Designing a minibinder against a putative universal stress protein

The target was a putative universal stress protein from an unclassified Halodesulfovibrio, or possibly one domain of it. The site took in strands near the end of its chain, together with the neighbouring helices and loops.

Target sequence: MKPQKILVPIDGSIPSKNAAKYAASLASQNGAKVILLHVYGPISQLLSGKGLQLVKEELSGHAEKLLQEYKVLLEDCGASVTTISRAGGTGNVILNVADEIGCDLIVMGSRGHSAIEGAIMGSVAIKVLHGAKCPVLVTRQLREYYPDQACFV

Starting binder, 74 residues: MEKELKFEVGSEDGIPFLYIDLDPDTGLSIIIPGKSPEELIERAAEILRNVLGMDEEELKKVLEKIKKEMEKLK

The predicted pose of the binder on its target:
């Protein structure tokens, strides 16, 4: 029952980069696929027509650039990496995509030292942990970035 | 491996969870949610065995300790 599809939400932060590297290391060891997900938005429901289209194009373009940066970051891991970008509320989109692709594992970063004293998870992580149908691995960065902990053994 | 595994059992916003500190030097930790103690133990076993490669003898010991800690929540 080793995971075959690992979903990794990313937002450009150091915690999400560490989560992606850890997921790629696991995927390389197990021959699994990493699916990177960036959620953008939500987009105001007051927008319509050309205004909506322009905002969607700008946000999706930023998402594509960010996802490409992560693909480069993971390039040397030997894991298969694909990307998805979606608009919406972050927690709900993560859960919906996990169901759509049938992922076996979600790997995501927590907020490190929580923004809420005494809490170890952000609101998105809590929502995903509550609603996920597959195991969720939440990585917590107790130390600063570890470049030598990339996807190489 | 036993020396690197520290765990805590707790509840946050009505969601029971198991926290495992895999390697404090690298900052790797896992948090496993569950809707019941049985689900938490099953998810923990899956991750420890299948993701982290823990052998069955060590896994049995770790799961037993986790079960004891979960009884304190109830």
């Amino acid at each position: 029952m080793k995971p075959q599809k690992i979903l990794v939400p990313i937002d450009g932060s150091i915690p999400s980069k560490n989560a992606a590297k850890y997921a790629a290391s696991l995927a390389s060891q197990n021959g699994a696929k990493v699916i990177l997900l960036h959620v953008y938005g939500p987009i105001s429901q007051l927008l319509s027509g050309k205004g909506l289209q322009l905002v969607k194009e700008e946000l999706s373009g930023h998402a594509e650039k960010l996802l490409q940066e992560y693909k480069v970051l993971l390039e040397d891991c030997g894991a298969s990496v694909t990307t998805i970008s979606r608009a919406g509320g972050t927690g709900n989109v993560i859960l919906n995509v996990a169901d759509e692709i049938g992922c076996d594992l979600i790997v995501m970063g927590s907020r490190g030292h929580s923004a809420i004293e005494g809490a170890i998870m952000g609101s998105v992580a809590i929502k995903v942990l509550h609603g996920a149908k597959c195991p969720v691995l939440v990585t917590r960065q107790l130390r600063e970035y570890y470049p030598d902990q990339a996807c190489f053994v | 491996m036993e020396k690197e595994l520290k765990f805590e059992v707790g509840s946050e916003d009505g969601i029971p969870f198991l926290y495992i500190d895999l390697d404090p030097d690298t900052g790797l930790s896992i948090i496993i949610p569950g809707k019941s103690p049985e689900e938490l133990i099953e998810r923990a076993a899956e991750i420890l065995r299948n993701v982290l490669g823990m052998d069955e003898e060590e896994l049995k010991k770790v799961l037993e300790k986790i079960k004891k800690e979960m009884e304190k929540l109830k």

All structures and outcomes here were computed, and nothing was measured in a laboratory. Each step made changes to the best design so far, beginning with a binder that could not be placed reliably on the target. Changed residues always belong to the binder.

1. Methionine in place of Phe17, glycine in place of Ile30 and glutamine in place of both Ile47 and Asn50 gave a predicted loss of affinity. The changes fell in the second and third strands and the first helix. Neither version had a dependable position on the target, so contacts could not explain the loss.

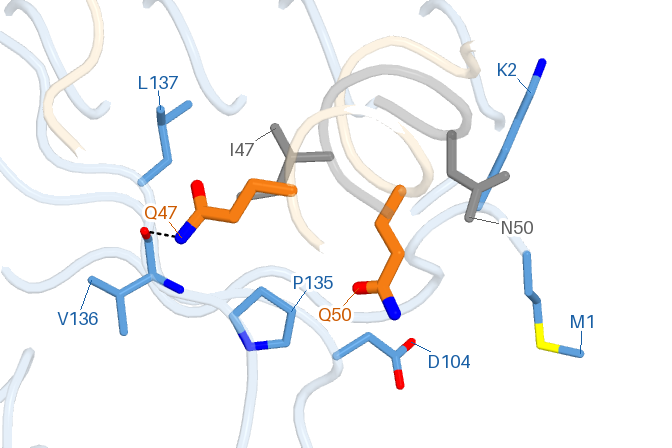
Glutamine in place of Ile47 and Asn50 near target Met1, Pro135 and Leu137, with old side chains gray, new ones orange and target residues blue. In every panel, a dashed line is a polar contact in that particular model; the discussion ignores those that don't recur across predictions.

2. With arginine in place of Ser29 and methionine in place of Ile32, predicted affinity decreased. Both put longer, more flexible side chains on the third strand, but the binder's placement remained too uncertain to say what they met.

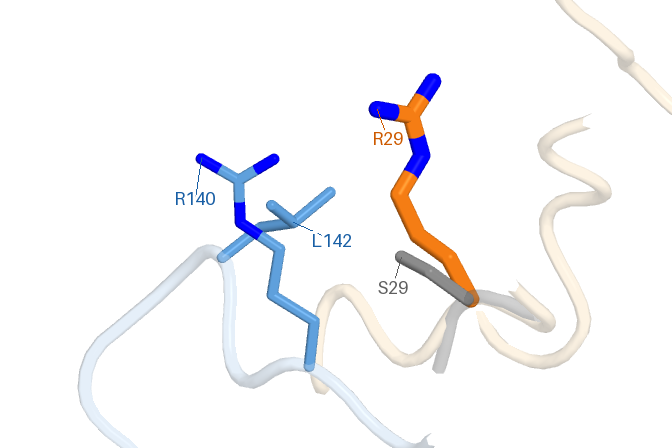
Arginine in place of Ser29, with target Arg140 and Leu142.

3. A design with lysine in place of Glu12, alanine in place of Ile15, glutamate in place of Asp25 and tyrosine in place of Ile30 was predicted to bind more weakly. Again there was no trustworthy interface to interpret, and the starting design stood.

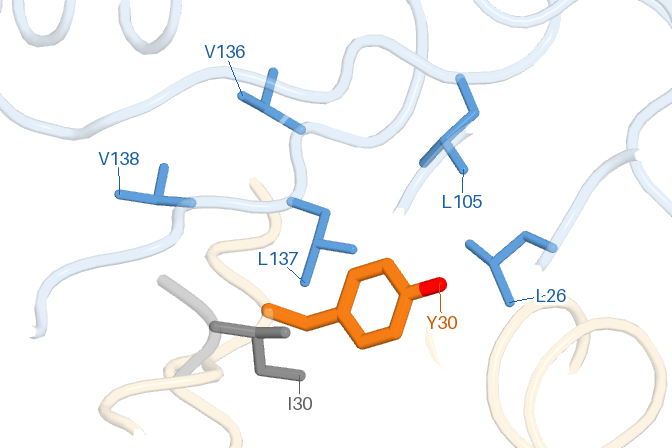
Tyrosine in place of Ile30, with target Leu26, Leu105 and Leu137.

4. Lysine in place of Ile15, leucine in place of Ile31, valine in place of Pro33 and phenylalanine in place of Val51 lowered predicted affinity. The binder still found no clear position, leaving the cause unknown, and the changes were dropped.

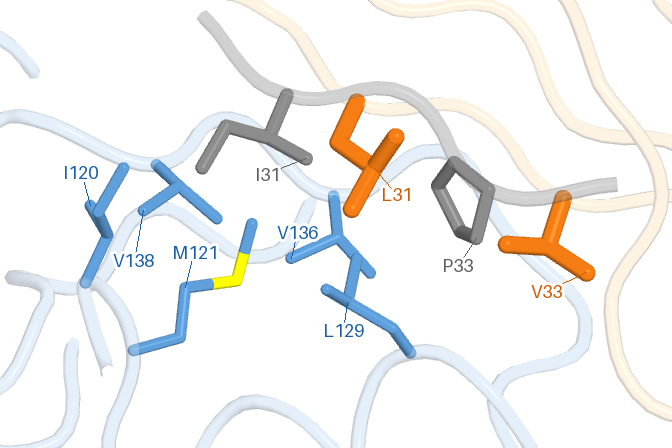
Leucine in place of Ile31 and valine in place of Pro33, with target Ile120, Met121, Leu129 and Val138.

5. With lysine in place of Pro37 and leucine in place of Ile41, the binder was predicted to bind more tightly, and this became the best design so far. Both positions lay in the first helix, and neither new residue touched the target consistently. Lysine and leucine generally suit a helix better than proline and isoleucine, so the benefit may have come through the binder's own fold.

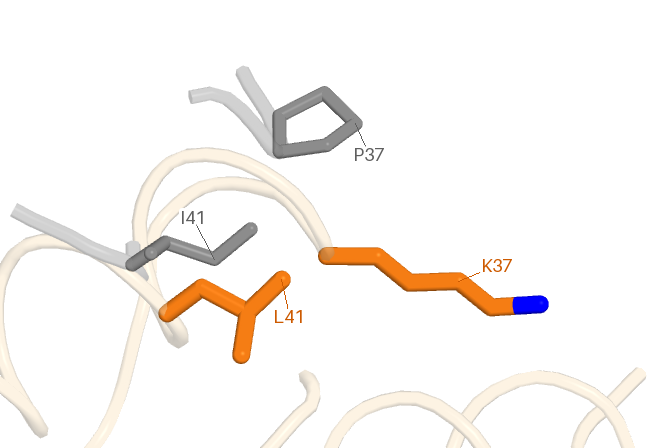
Lysine in place of Pro37 and leucine in place of Ile41, with no target residue near enough to show.

6. Methionine in place of Leu28 caused a large predicted loss of affinity and was discarded. From the third strand, the leucine had rested against target Tyr22 and Phe152; with methionine, the binder could no longer be placed reliably. Both side chains are hydrophobic, which suggested that this aromatic patch preferred a less flexible partner than an unbranched chain.

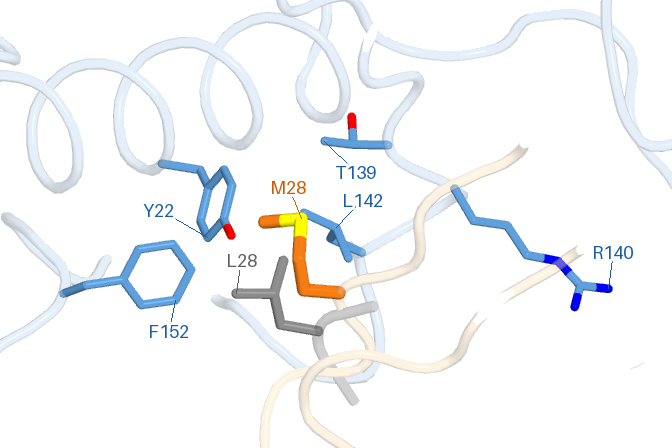
Methionine in place of Leu28, with target Tyr22, Thr139 and Phe152.

7. Alanine in place of Glu12 and tryptophan in place of Phe17 sharply decreased predicted affinity, and neither was kept. Glu12, in the first strand, had lain against target Ile120 and hydrogen-bonded to its backbone, while Phe17 had made no lasting contact. The variant had no dependable placement. Losing the polar side chain may have removed an anchor, although the bulk of tryptophan could also have been responsible.

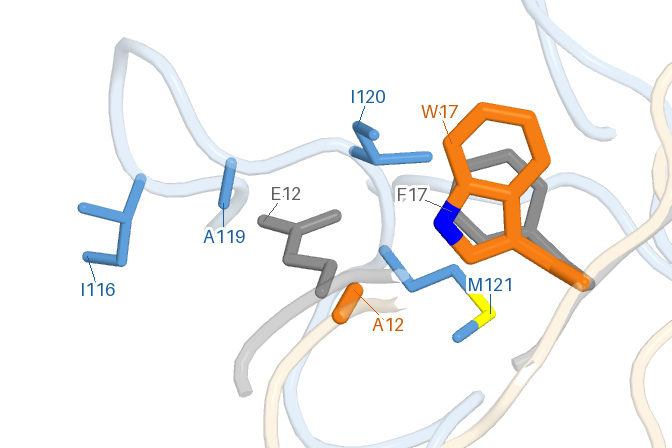
Alanine in place of Glu12 and tryptophan in place of Phe17, with target Ala119, Ile120 and Met121.

8. Glutamate in place of Tyr19 increased predicted affinity and was carried forward. The tyrosine, in the second strand, had only grazed target Arg140 and Leu142, whereas glutamate formed a salt bridge with Arg140. Pairing that positive charge apparently outweighed the loss of a hydrogen bond from binder Ser29 to the same arginine's backbone.

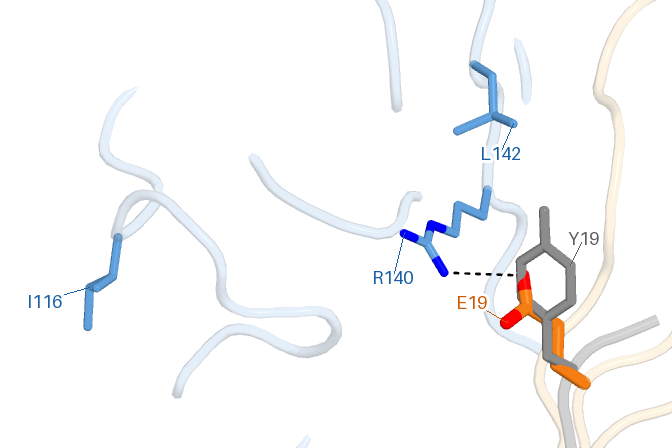
Glutamate in place of Tyr19, with target Arg140 and Leu142.

9. Glutamine in place of Glu12, phenylalanine in place of Leu28 and tryptophan in place of Glu46 brought a predicted gain in affinity, and all three were kept. Gln12 preserved the hydrogen bonds to the backbone of target Ile120 and Met121. Where Leu28 had by then touched only target Phe152, the phenylalanine also reached Tyr22 and Thr139. On the first helix, Glu46 had merely brushed target Pro135, but tryptophan settled against both Pro3 and Pro135.

   Aromatic rings pack well against prolines and other aromatics, a plausible source of the gain, though no change was tested alone. Elsewhere, binder Phe17 picked up target Met121 as binder Ile15 lost it, and binder Ile47 lost target Pro135.

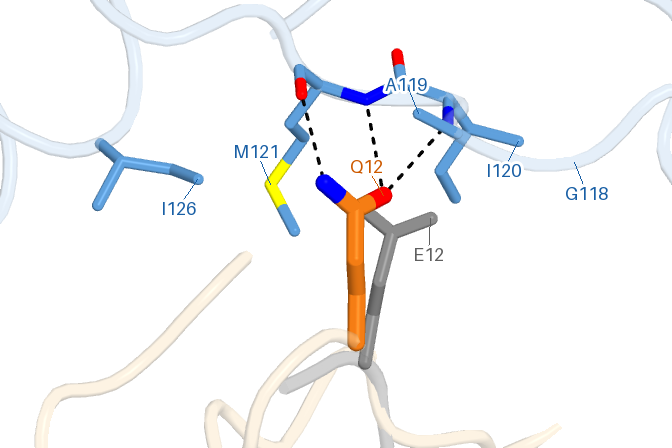
Glutamine in place of Glu12, with target Ala119, Ile120 and Met121.

10. With methionine in place of Gln12, histidine in place of Phe17, phenylalanine in place of Ile31 and tyrosine in place of Arg43, the binder was predicted to bind far more weakly. It also sat differently. Residue 31 paired its backbone with target Val136 instead of Val138, and Met12 lay on target Leu129, without glutamine's hydrogen bonds. His17 made no consistent contact, while Tyr43 kept target Pro135 and added Met1. The larger ring at 31 or the missing polar anchor at 12 may have let the strand slip out of register. The set was rejected.

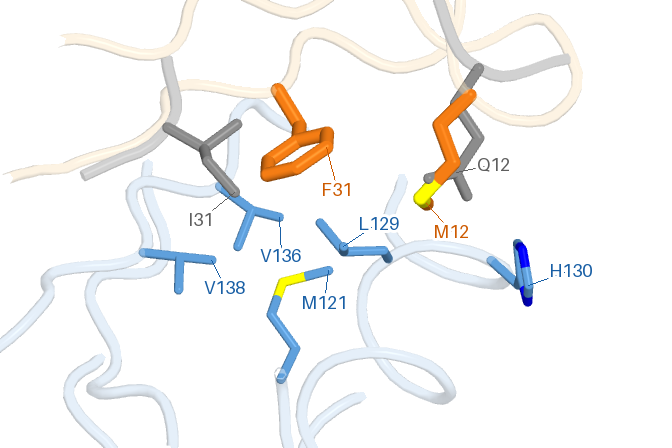
Phenylalanine in place of Ile31 and methionine in place of Gln12, with the old binder overlaid on the new pose beside target Met121, Leu129, Val136 and Val138.

11. Leucine in place of Thr26, tyrosine in place of Ile31, leucine in place of Ile32 and serine in place of Trp46 produced a large predicted loss of affinity and were dropped. Ile31 had nestled among target Ile120, Val138 and Arg140, and Trp46 had covered the two target prolines. Thr26 had hydrogen-bonded through its backbone to target Gln141, while Ile32 scarcely reached target Val136. The variant could not be positioned with confidence. Crowding at 31 and lost packing at 46 were both plausible causes.

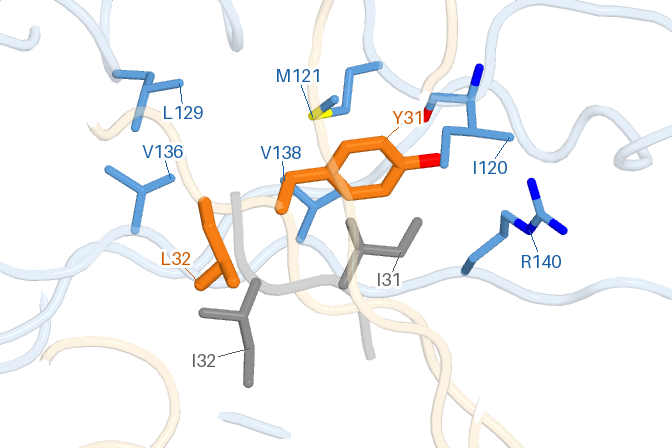
Tyrosine in place of Ile31 and leucine in place of Ile32, with the variant overlaid on the earlier pose beside target Ile120, Val136, Val138 and Arg140.

12. Tyrosine in place of Phe17, arginine in place of Lys35, lysine in place of Glu42 and asparagine in place of Arg43 raised predicted affinity, making this the best design so far. In its loop, Arg35 kept lysine's packing against target Leu129 and His130 and added a hydrogen bond to the His130 backbone, a job well suited to a guanidinium group. Tyr17 retained target Ile120 but not Met121, Asn43 stayed on target Pro135, and position 42 remained out of contact.

    Binder Trp46 also gained packing against target Asp104 and Leu105 and a hydrogen bond to the Met1 backbone, while binder Pro24 lost its backbone bond to target Arg143. The gain may therefore have been partly indirect.

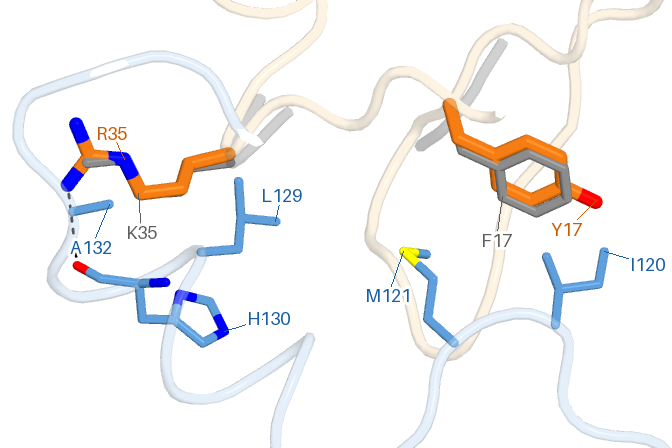
Arginine in place of Lys35 and tyrosine in place of Phe17, with target Ile120, Leu129 and His130.

13. Valine in place of both Ile30 and Met70 left predicted affinity essentially unchanged, so neither was adopted. Val30 touched target Tyr22 and Leu137 just as isoleucine had, suggesting that a slightly smaller branched side chain sufficed. Position 70, in the second helix, stayed off the interface. Binder Ile15 gained target Leu129, while binder Trp46 and Val51 each gave up some contact.

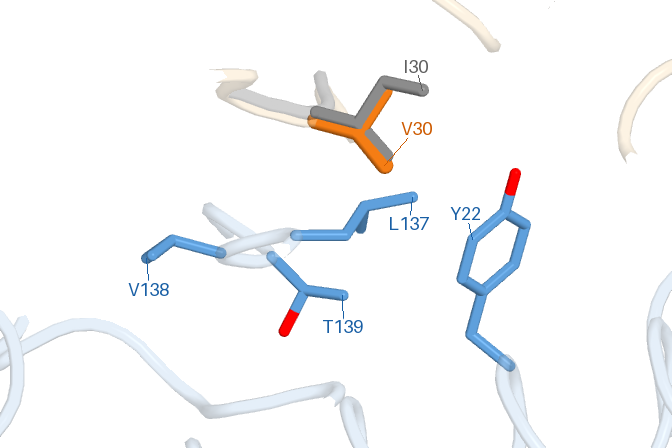
Valine in place of Ile30, with target Tyr22 and Leu137.

14. A design with methionine in place of Pro24, glycine in place of Ser29, leucine in place of Arg35 and tyrosine in place of Leu52 was predicted to bind more weakly and was set aside. Leu35 still lay against target Leu129 and His130 but could not supply arginine's hydrogen bond. Gly29 kept the backbone pairing with target Arg140, though glycine tends to loosen a strand, and Met24 found no steady partner. Tyr52 gained a hydrogen bond to target Tyr22, and binder Asp21 a salt bridge to target Arg140. These apparently did not offset the losses, which included hydrogen bonds from binder Thr26 and Trp46.

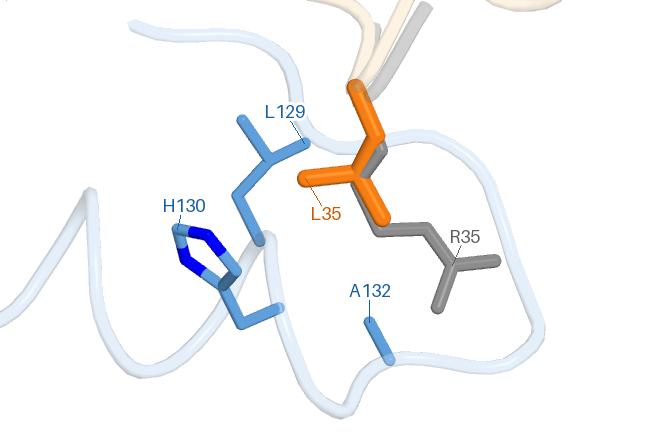
Leucine in place of Arg35, with target Leu129, His130 and Ala132.

15. With isoleucine in place of Gly34, predicted affinity fell steeply, so the glycine stayed. It had only skimmed target Leu129, and isoleucine made no lasting contact. Next door, Arg35 traded its bond to the backbone of target His130 for bonds to that side chain and the Leu129 backbone, and binder Trp46 lost target Asp104 and Leu105. These shifts hardly explained so large an effect. Perhaps the loop needed a backbone shape that is easy for glycine and strained for isoleucine.

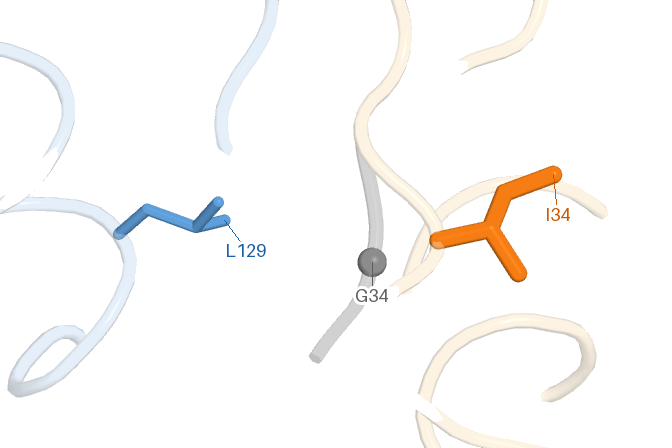
Isoleucine in place of Gly34, with target Leu129.

16. Phenylalanine in place of Gln12, histidine in place of Tyr17, leucine in place of Phe28 and proline in place of Glu39 led to a large predicted loss of affinity, and none was retained. Phe12 lay along target Gly118 to Ile120 without glutamine's hydrogen bonds, while His17 still touched Ile120. Leu28 held target Phe152 but gave up Tyr22, Thr139 and Gln141. Pro39 may have disturbed the first helix, where Trp46 lost target Met1, Asp104 and Leu105. Any of these losses could have contributed.

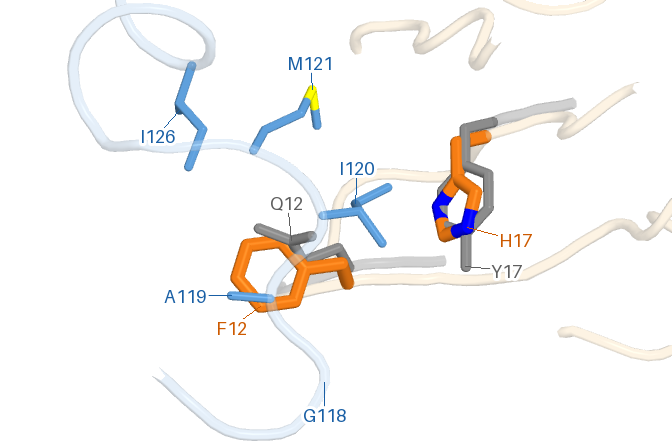
Phenylalanine in place of Gln12 and histidine in place of Tyr17, with target Gly118, Ala119, Ile120 and Met121.

17. Asparagine in place of Asp23, serine in place of Asp25, aspartate in place of Arg35 and phenylalanine in place of Val51 decreased predicted affinity and were not kept. Position 23 remained out of contact, and Ser25 preserved a backbone hydrogen bond to target Arg143. The shorter Asp35 bonded to target His130 but no longer reached its backbone or Leu129. Phe51 added target Ile6 to its packing but lost its backbone bond to target Asn30, and binder Trp46 and Asn50 both lost target Met1. The changes at 35 and 51 thus seemed the likelier causes.

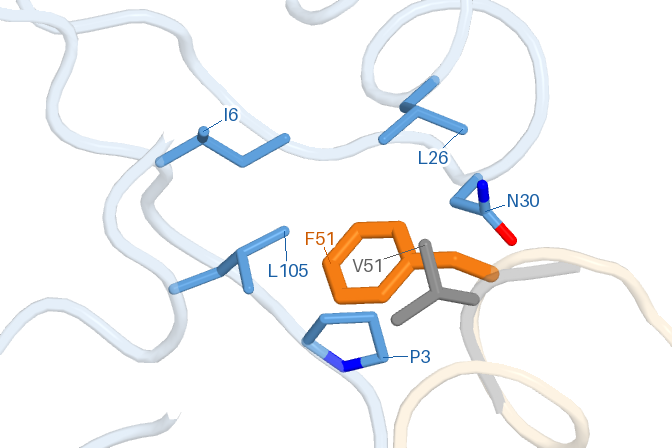
Phenylalanine in place of Val51, with target Pro3, Ile6, Leu26, Asn30 and Leu105.

The best design overall came from step 12 and was predicted to bind far more tightly than the start, with a confidently modelled interface. It carried Lys37 and Leu41 from step 5, Glu19 from step 8, Gln12, Phe28 and Trp46 from step 9, and Tyr17, Arg35, Lys42 and Asn43 from step 12.

Final binder: MEKELKFEVGSQDGIPYLEIDLDPDTGFSIIIPGRSKEELLKNAAWILRNVLGMDEEELKKVLEKIKKEMEKLK

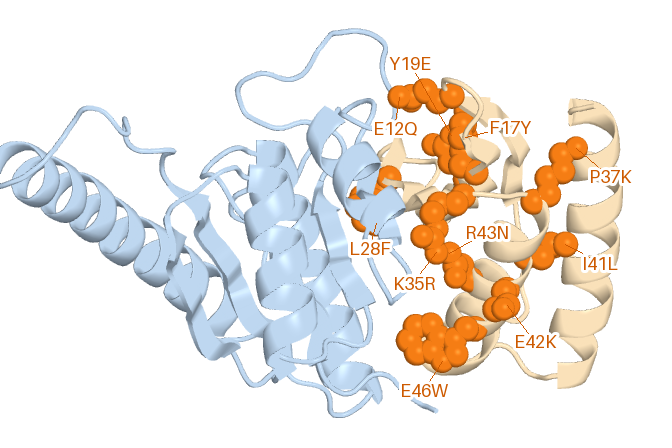
The whole final complex, with the target pale blue, the binder pale orange and side chains that differ from the start as orange spheres.

The predictions favored a binder whose third strand paired with the target backbone, joining binder Gly27, Ser29 and Ile31 to target Leu142, Arg140 and Val138. Along that strand they favored phenylalanine at 28 against target Tyr22 and Phe152, isoleucine or valine at 30, and isoleucine at 31. From the first helix, tryptophan at 46 covered target Pro3 and Pro135, while the aliphatic Ile47 and Val51 met the hydrophobic surface around target Leu105.

Around this core, the favored polar groups each had a definite partner: glutamine or glutamate at 12 for the backbone of target Ile120 and Met121, glutamate at 19 for target Arg140, and arginine at 35 for the backbone of target His130. Helix-friendly residues at 37 and 41 appeared to help without touching the target.

The clearest things to avoid, each tested alone, were methionine at 28 and isoleucine in place of Gly34. Aromatic residues at 31, nonpolar residues at 12, leucine or aspartate at 35, proline at 39 and serine at 46 also accompanied predicted losses, though always alongside other changes.